Interviewer: The target is 8-oxo-dGTP diphosphatase from Ignavibacteriota: MFGAGIILLNKENQILLLLRDDKTDIPFPNMWDIPGGKVEQNEDPESTVRREMMEELGIDDLGDLDLFKIHKSENLSDYIFWKRIDLNPYEIELKEGQKIEYFDLSRIRSTKLAFNYNTVLEEFFLMLSENE

The starting minibinder is: LLKEFLKYLRDEEGEYYAFQVMSSLRQLRNQGNNPRFDELMDDIFDVIIDFAESEGKEESAEMLKMIKEQAKEDPEAFKEELKKALEEAEKQQ

In silico complex, binder last:
């Protein structure tokens, strides 16, 4: 099974995360996650990210996306994209999940994320530091 | 050979399996200008080979392994081969 998610990085090198709903019938309830979802039929992973960004955050102008890596979590393979973009959380009408907040690396290291995305995001910041 | 594999997918495999493999190959084509293409190519092939094996698609997995090795020998040539092969497959619909 395939999924797709996105690392939304601002100019302060913080990542926009989404707090999942606190429901007992979903995986990883009430945990912080990157925006994204499952790849649907007749969809490629990049199209999944664009669809989910509209559905979750109401955003449709992401432009070109770079793939960072594929993250394996049990029987799910997630295509993880990234984009440097300055989004204002106060201007976003959140359509799914409880809230959105920017996390820096320190907060990511001290917060258990859904799907073990901690590993992915720590690796991402290492890549950023190597390119500076 | 990638072109032969795409014909194999269309002619010999079910729609669900073929679509999932094609989706990953299209995503690989989309990364052609990514400076990390060689690394991502390796990862994408590993993912679709693992998928083929989990679905019991032994011949598909073996063909993908051969294609992966050819692609690793000359990634720039593979980018062009991938673009052309997918264009041809998409025109035959």
């Amino acid at each position: 099974m395939f999924g797709a998610g996105i690392i939304l990085l601002n100019k302060e090198n913080q990542i926009l995360l989404l707090l999942r709903d606190d429901k007992t019938d979903i995986p990883f309830p009430n945990m912080w996650d990157i925006p994204g979802g499952k790849v649907e039929q007749n969809e490629d992973p990049e199209s999944t990210v664009r669809r989910e960004m509209m559905e979750e955050l109401g955003i449709d102008d992401l432009g070109d996306l770079d793939l960072f890596k594929i993250h394996k979590s049990e029987n799910l393979s997630d295509y993880i994209f990234w984009k440097r973009i300055d989004l204002n959380p106060y201007e976003i009408e959140l359509k799914e999940g409880q809230k959105i907040e920017y996390f820096d690396l320190s907060r990511i290291r001290s917060t258990k994320l859904a799907f073990n995305y901690n590993t992915v995001l720590e690796e991402f910041f290492l890549m950023l530091s190597e390119n500076e | 050979l990638l072109k032969e594999f795409l014909k194999y997918l269309r002619d010999e495999e079910g729609e669900y399996y073929a679509f999932q493999v094609m989706s990953s190959l299209r995503q690989l084509r989309n990364q052609g200008n990514n400076p990390r293409f060689d690394e991502l190519m390796d990862d994408i092939f590993d993912v679709i080979i693992d998928f083929a094996e989990s679905e019991g698609k032994e011949e598909s997995a073996e063909m993908l392994k051969m294609i992966k090795e050819q692609a690793k020998e000359d990634p720039e040539a593979f980018k062009e081969e991938l673009k052309k092969a997918l264009e041809e497959a998409e025109k035959q619909q």

Designer: All structures here are computed, so every effect on binding is a prediction rather than a measurement.

Interviewer: The first variant makes the binder substitutions N30W and I44Y. What happens?

Designer: Binder Asn30 grazes target Asp44 and Glu46, while binder Ile44 rests against target Ile70 and Tyr79. The pair ranks far worse than the start, which remains the current lead. No reliable binding arrangement emerges, so contacts cannot tell us which larger side chain is responsible.

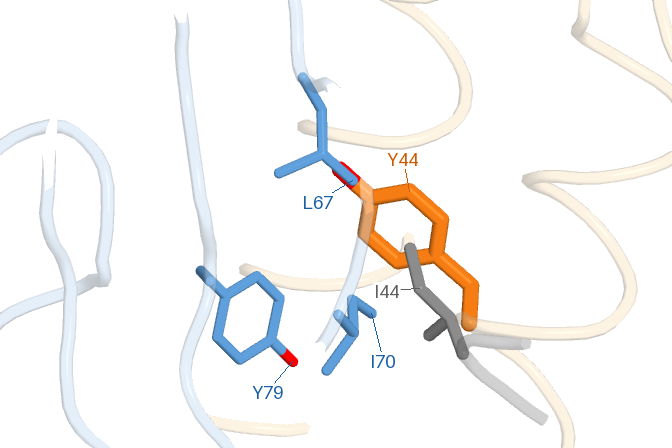
I44Y is shown with the old side chain gray, the new one orange, and target Leu67, Ile70 and Tyr79 blue. Here and below, any dashes link polar atoms that lie close in one sampled model; only those that persist from model to model count as bonds in the text.

Interviewer: What about N34G with R36Q, in the binder's loop?

Designer: Asn34 hydrogen-bonds to the backbone of target Leu67. Arg36 bonds to the backbone of target Phe68 and lies against Phe68 and Met127. This variant ranks worse. Gln36 keeps the packing, but both backbone bonds disappear, which may loosen the loop's hold.

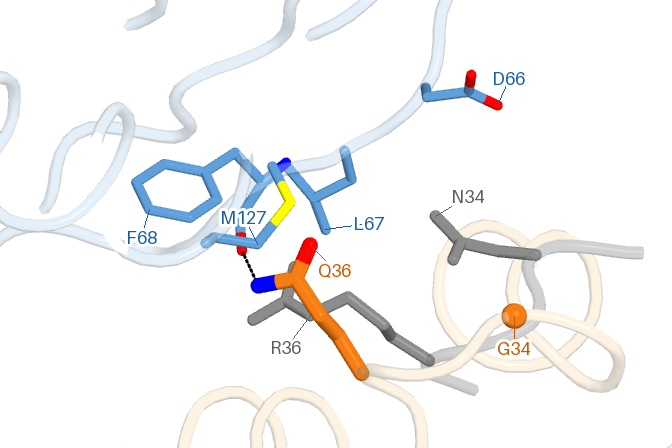
R36Q and N34G are shown with target Asp66, Leu67, Phe68 and Met127.

Interviewer: And Q27H, on the binder's second helix?

Designer: Gln27 touches target Pro45, Tyr79 and Phe81 and hydrogen-bonds to the Glu46 backbone. Histidine ranks far worse, leaving the binder's placement uncertain. A rigid, polar ring may fit this largely nonpolar patch poorly.

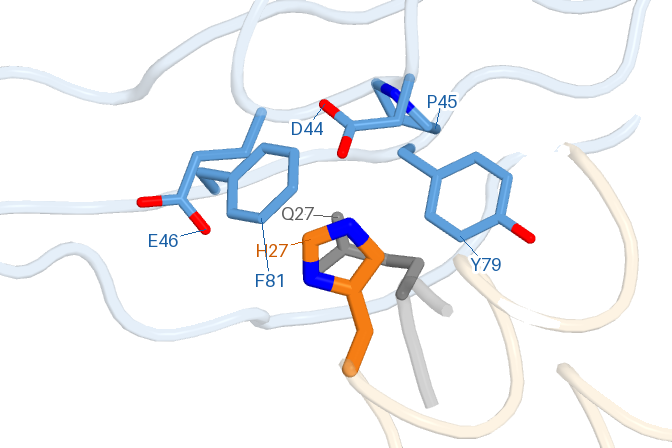
Q27H appears beside target Pro45, Glu46, Tyr79 and Phe81.

Interviewer: How does I44Y do alone?

Designer: Ile44, on the binder's third helix, contacts target Ile70 and Tyr79. The ranking is about the same, so the lead stands. Tyrosine keeps both partners and adds target Leu67, but binder Ser24 loses its bond to target Tyr79, perhaps offsetting the gain. This points to N30W, alone or in combination, as the first variant's problem.

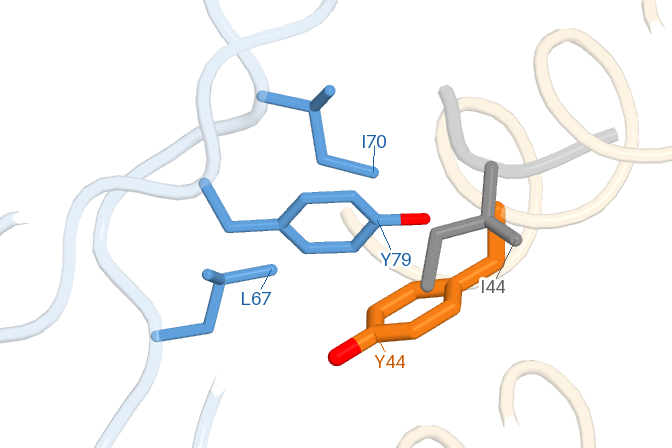
I44Y is drawn with target Leu67, Ile70 and Tyr79.

Interviewer: What do N30E and R36Y do together?

Designer: Binder Asn30 only brushes the target, whereas Arg36 holds target Phe68 and Met127. Together they rank worse. The binder shifts, Glu30 finds no steady partner, and Tyr36 meets target Met127 and bonds to Asn131. Losing the grip on target Phe68 could matter, as could placing a negative charge near target Asp44 and Glu46.

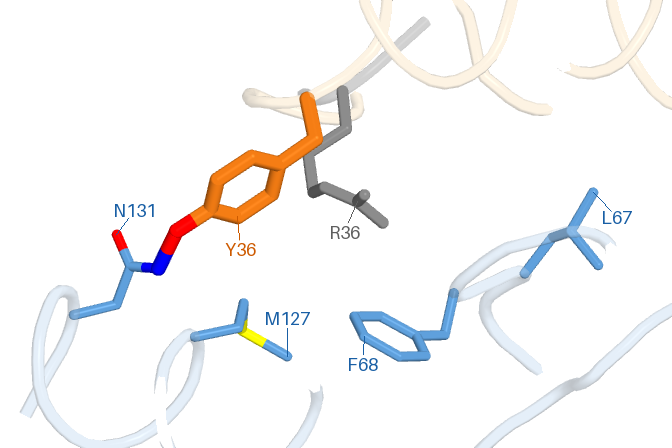
R36Y is shown with target Leu67, Phe68, Met127 and Asn131.

Interviewer: And Q27I with Q31W?

Designer: Binder Gln27 sits on the patch around target Phe81, and Gln31 touches target Leu67 and bonds to its backbone. The result ranks worse, with no dependable model of the complex. Both glutamines' backbone bonds are at stake, and this pair cannot separate their effects.

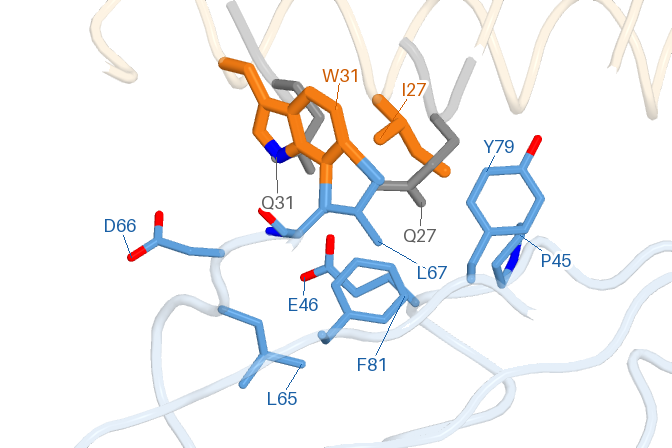
Q27I and Q31W appear with target Pro45, Leu67, Tyr79 and Phe81.

Interviewer: What about F19I?

Designer: Binder Phe19 lies along the target loop at Gln41, Asn42 and Glu43. Isoleucine ranks roughly level and is not kept. It only skims target Gln41 and Asn42, suggesting that the ring's contact with this polar loop contributes little.

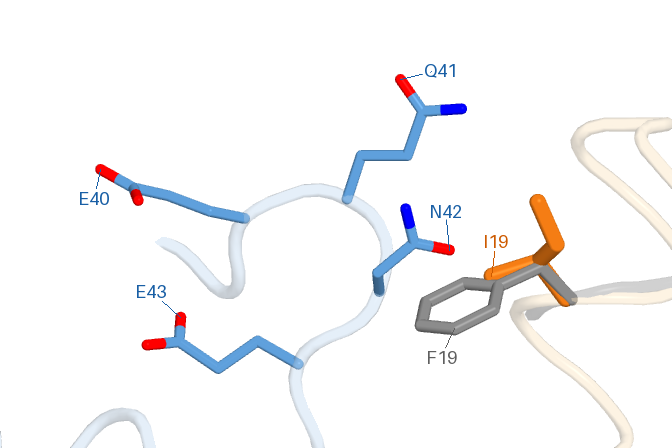
F19I is shown beside target Gln41, Asn42 and Glu43.

Interviewer: How do Q27W and F51A fare?

Designer: Binder Gln27 meets target Pro45, Tyr79 and Phe81, while binder Phe51 leans on target Phe2. They rank far worse, and the binder has no clear docking position. Tryptophan may crowd its site, and alanine removes an aromatic partner for target Phe2; either could hurt.

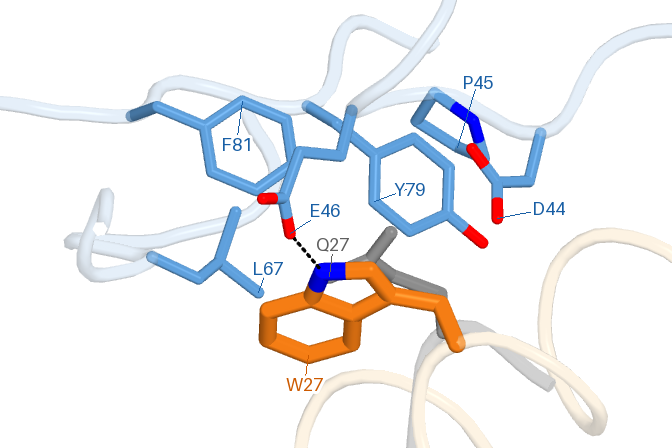
Q27W is drawn with target Pro45, Leu67, Tyr79 and Phe81.

Interviewer: And Q31K?

Designer: Binder Gln31 hydrogen-bonds to the backbone of target Leu67. Lysine ranks far worse, without a trustworthy arrangement to inspect. An amide can both donate and accept hydrogen bonds, whereas lysine only donates and brings a charge, which may suit this spot poorly.

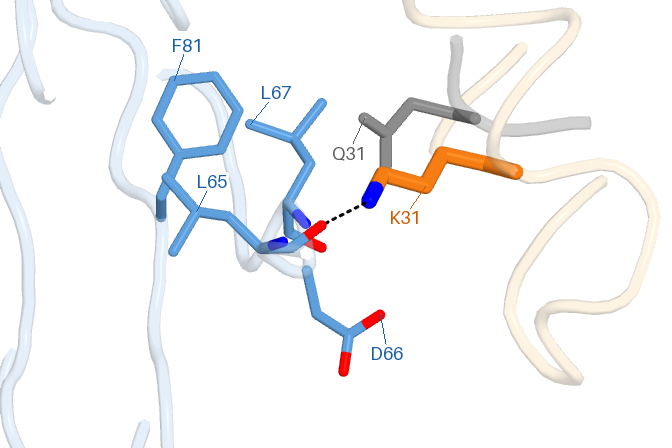
Q31K appears near target Leu65, Asp66, Leu67 and Phe81.

Interviewer: What happens with Q27V and N34Y?

Designer: Binder Gln27 and Asn34 bond to the target backbone at Glu46 and Leu67, respectively. This combination ranks worse. Val27 still covers target Pro45, Tyr79 and Phe81, but Tyr34 makes only glancing contacts. Two hydrogen bonds go, apparently with too little new packing in return.

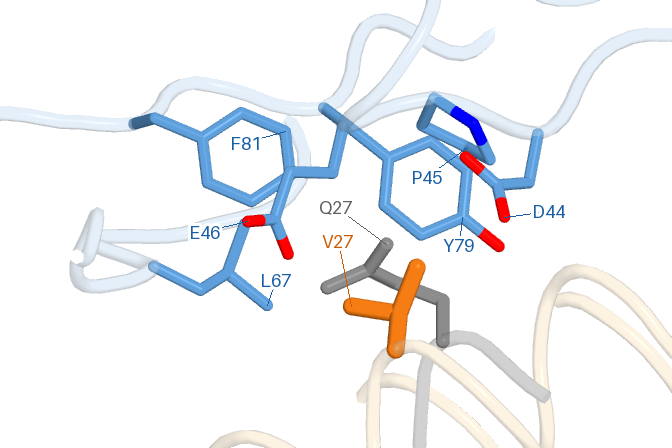
Q27V is shown with target Pro45, Glu46, Tyr79 and Phe81.

Interviewer: What about S23H with S24R?

Designer: Binder Ser23 bonds to the backbone of target Glu43, and Ser24 to target Tyr79. Replacing both ranks far worse. The complex is too uncertain to read, but two bulky side chains may keep the second helix from approaching closely.

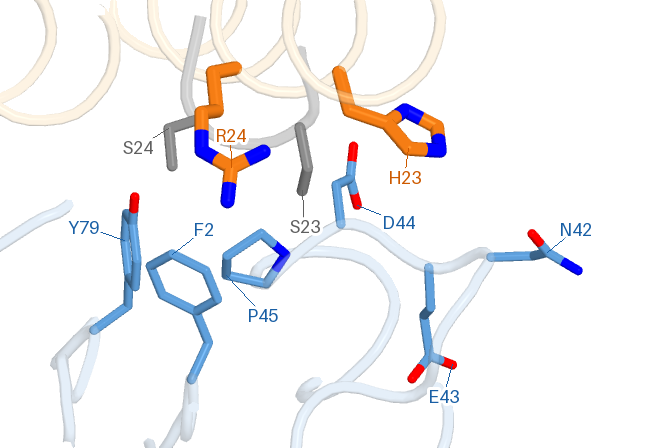
S23H and S24R appear with target Phe2, Glu43, Pro45 and Tyr79.

Interviewer: And L40Y with I44L?

Designer: Binder Leu40 rests on target Leu67, and Ile44 on target Ile70 and Tyr79. The variant ranks far worse and yields no convincing placement. These hydrophobic contacts probably depend on shape, though neither substitution can be singled out.

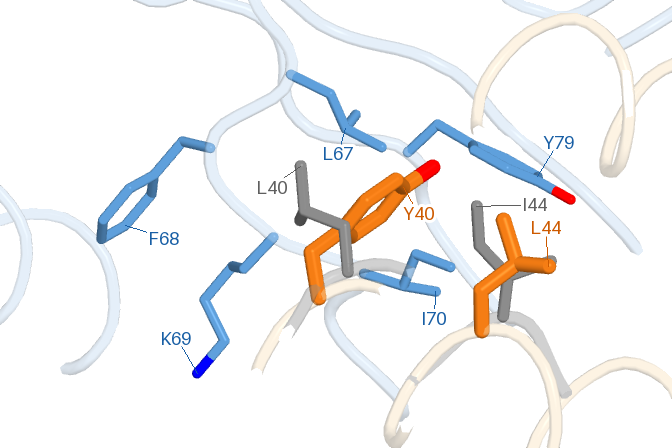
L40Y and I44L are drawn with target Leu67, Ile70 and Tyr79.

Interviewer: How does I44W compare?

Designer: Against the lead, where binder Ile44 spans target Ile70 and Tyr79, it ranks worse. Tryptophan retains only the Ile70 contact. Since tyrosine is tolerated here, the difficulty may be the size or shape of the double ring.

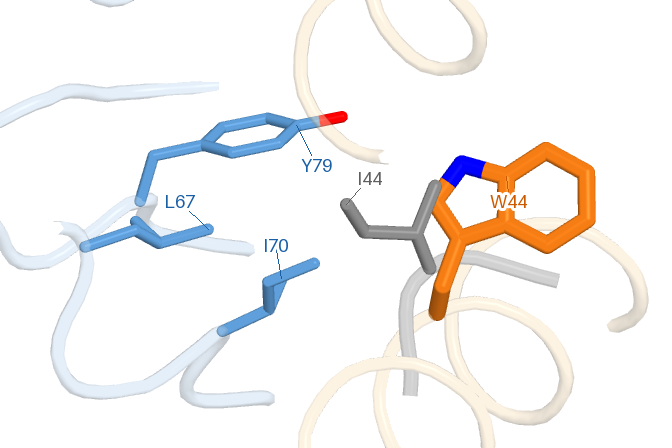
I44W is shown beside target Leu67, Ile70 and Tyr79.

Interviewer: What does S24R do alone?

Designer: Binder Ser24 hydrogen-bonds to target Tyr79. Arginine ranks worse. It keeps that bond and reaches target Phe2 and Pro45, but binder Gln20, Gln27 and Ile44 each lose packing, so it may be displacing its neighbors. The steeper fall when it is paired with S23H suggests that histidine adds its own cost.

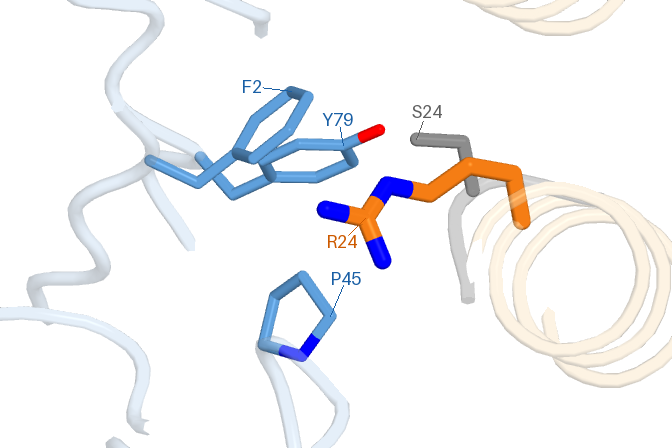
S24R appears with target Phe2, Pro45 and Tyr79.

Interviewer: And Q20M?

Designer: Gln20, on the binder's second helix, touches target Phe2. Methionine ranks better, and this variant becomes the current lead. Met20 reaches target Phe2, Pro45 and Tyr79, a cluster that plausibly prefers a flexible, nonpolar chain to an amide. The binder also shifts: its Asp43 meets target Ile70, its Gln27 leaves target Pro45 and Tyr79, and its Gln31 loses the backbone bond to target Leu67.

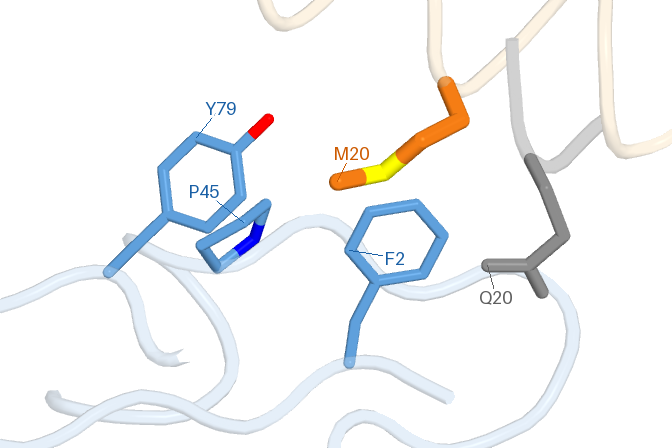
Q20M is drawn with target Phe2, Pro45 and Tyr79.

Interviewer: What about Q27I on that lead?

Designer: Binder Gln27 now bonds to target Glu46 and rests against Phe81. With isoleucine the design ranks better, so the substitution carries forward. Ile27 contacts target Pro45, Leu67, Tyr79 and Phe81, and that compact hydrophobic packing seems to outweigh the lost bond. Its earlier showing may reflect Q31W or the absence of Met20.

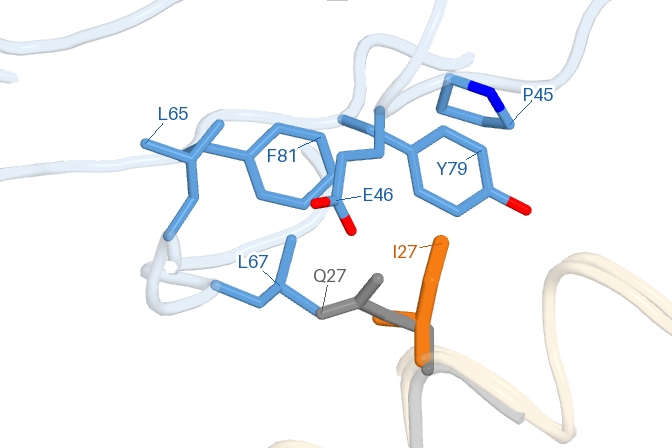
Q27I is shown with target Pro45, Leu67, Tyr79 and Phe81.

Interviewer: How do Y16F and F19I fare together?

Designer: Binder Tyr16 skims target Phe2 and the loop from Val39 to Glu43, while binder Phe19 lies on target Asn42, Glu43 and Asp44. The pair ranks better and becomes the current lead. Phe16 settles against target Phe2, Val39 and Gln41, and Ile19 keeps target Asn42 and Asp44. Dropping the hydroxyl may let the ring sit closer. F19I alone is neutral, but in a different background, so it could still contribute here.

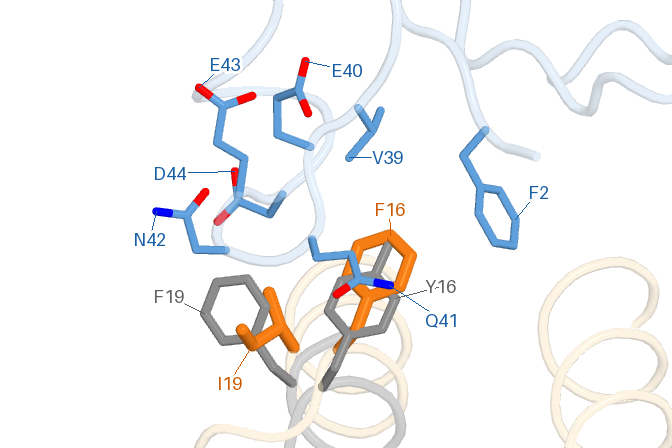
Y16F and F19I appear with target Phe2, Val39, Gln41, Asn42 and Asp44.

Interviewer: And S23G with N34S?

Designer: In this lead, binder Ser23 touches target Asp44, and binder Asn34 has no stable partner. The variant ranks better, and both substitutions stay. Gly23 hardly reaches the target and Ser34 makes no lasting contact, so their own contacts don't explain it. The benefit may be indirect: binder Ile19 gains target Glu43, while binder Gln31 gains target Asp66 and recovers its bond to the Leu67 backbone, although binder Asp43 loses a backbone bond to target Ile70.

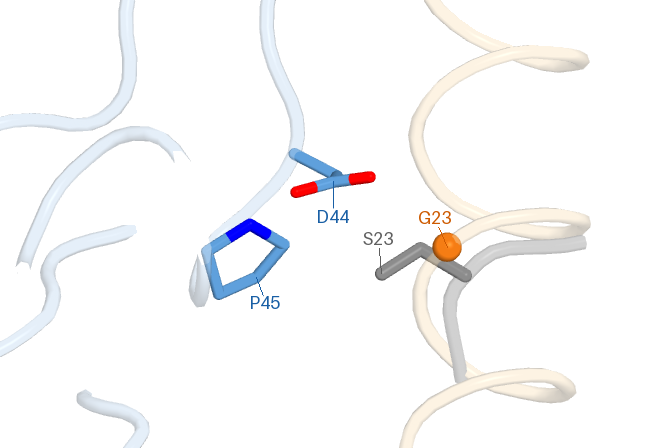
S23G is drawn beside target Asp44 and Pro45.

Interviewer: What happens with D43E and D50L?

Designer: Binder Asp43 touches target Ile70, and Asp50 forms a salt bridge with target Lys72. The ranking is essentially unchanged, so the lead stays. Binder Glu43 contacts target Lys69 and bonds to the Ile70 backbone, while Leu50 only grazes target Lys72. The new bond may offset the lost bridge, or neither may matter much.

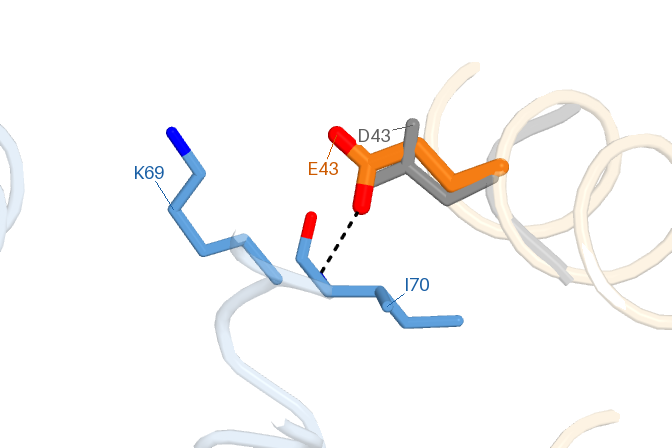
D43E is shown with target Lys69 and Ile70.

Interviewer: Which design is best overall?

Designer: The one carrying Y16F, F19I, Q20M, S23G, Q27I and N34S. It ranks far better than the start, and its interface is predicted with confidence. Its sequence is: LLKEFLKYLRDEEGEFYAIMVMGSLRILRNQGNSPRFDELMDDIFDVIIDFAESEGKEESAEMLKMIKEQAKEDPEAFKEELKKALEEAEKQQ

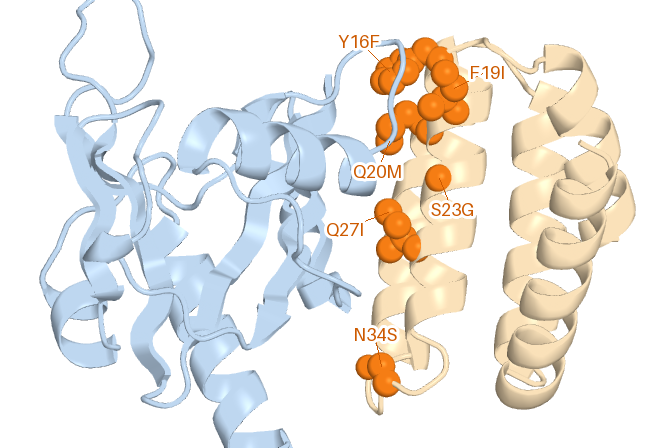
The whole final complex is shown with the target pale blue, the binder pale orange, and side chains that differ from the start as orange spheres.

Interviewer: What does this target want from a binder?

Designer: The predictions favor a nonpolar face on the binder's second helix: flexible Met20 against target Phe2, Pro45 and Tyr79, and compact Ile27 against target Leu67, Tyr79 and Phe81. They also favor binder Phe16 with Ile19 along the target loop, and small residues at binder positions 23 and 24. Polar anchors remain, with binder Ser24 bonding to target Tyr79, and Gln31 and Arg36 to the target backbone at Leu67 and Phe68. On the third helix, hydrophobic Leu40 and Ile44 cover target Leu67, while Val47 and Phe51 meet target Phe2.

The predictions disfavor histidine at binder position 27, lysine at 31, arginine at 24 and tryptophan at 44. Pairs that replace Arg36 or put large rings at 23, 27, 30, 31 or 40 also rank worse, though blame there is less certain. Added packing appears to help most when it matches the target's nonpolar patches without crowding its neighbors.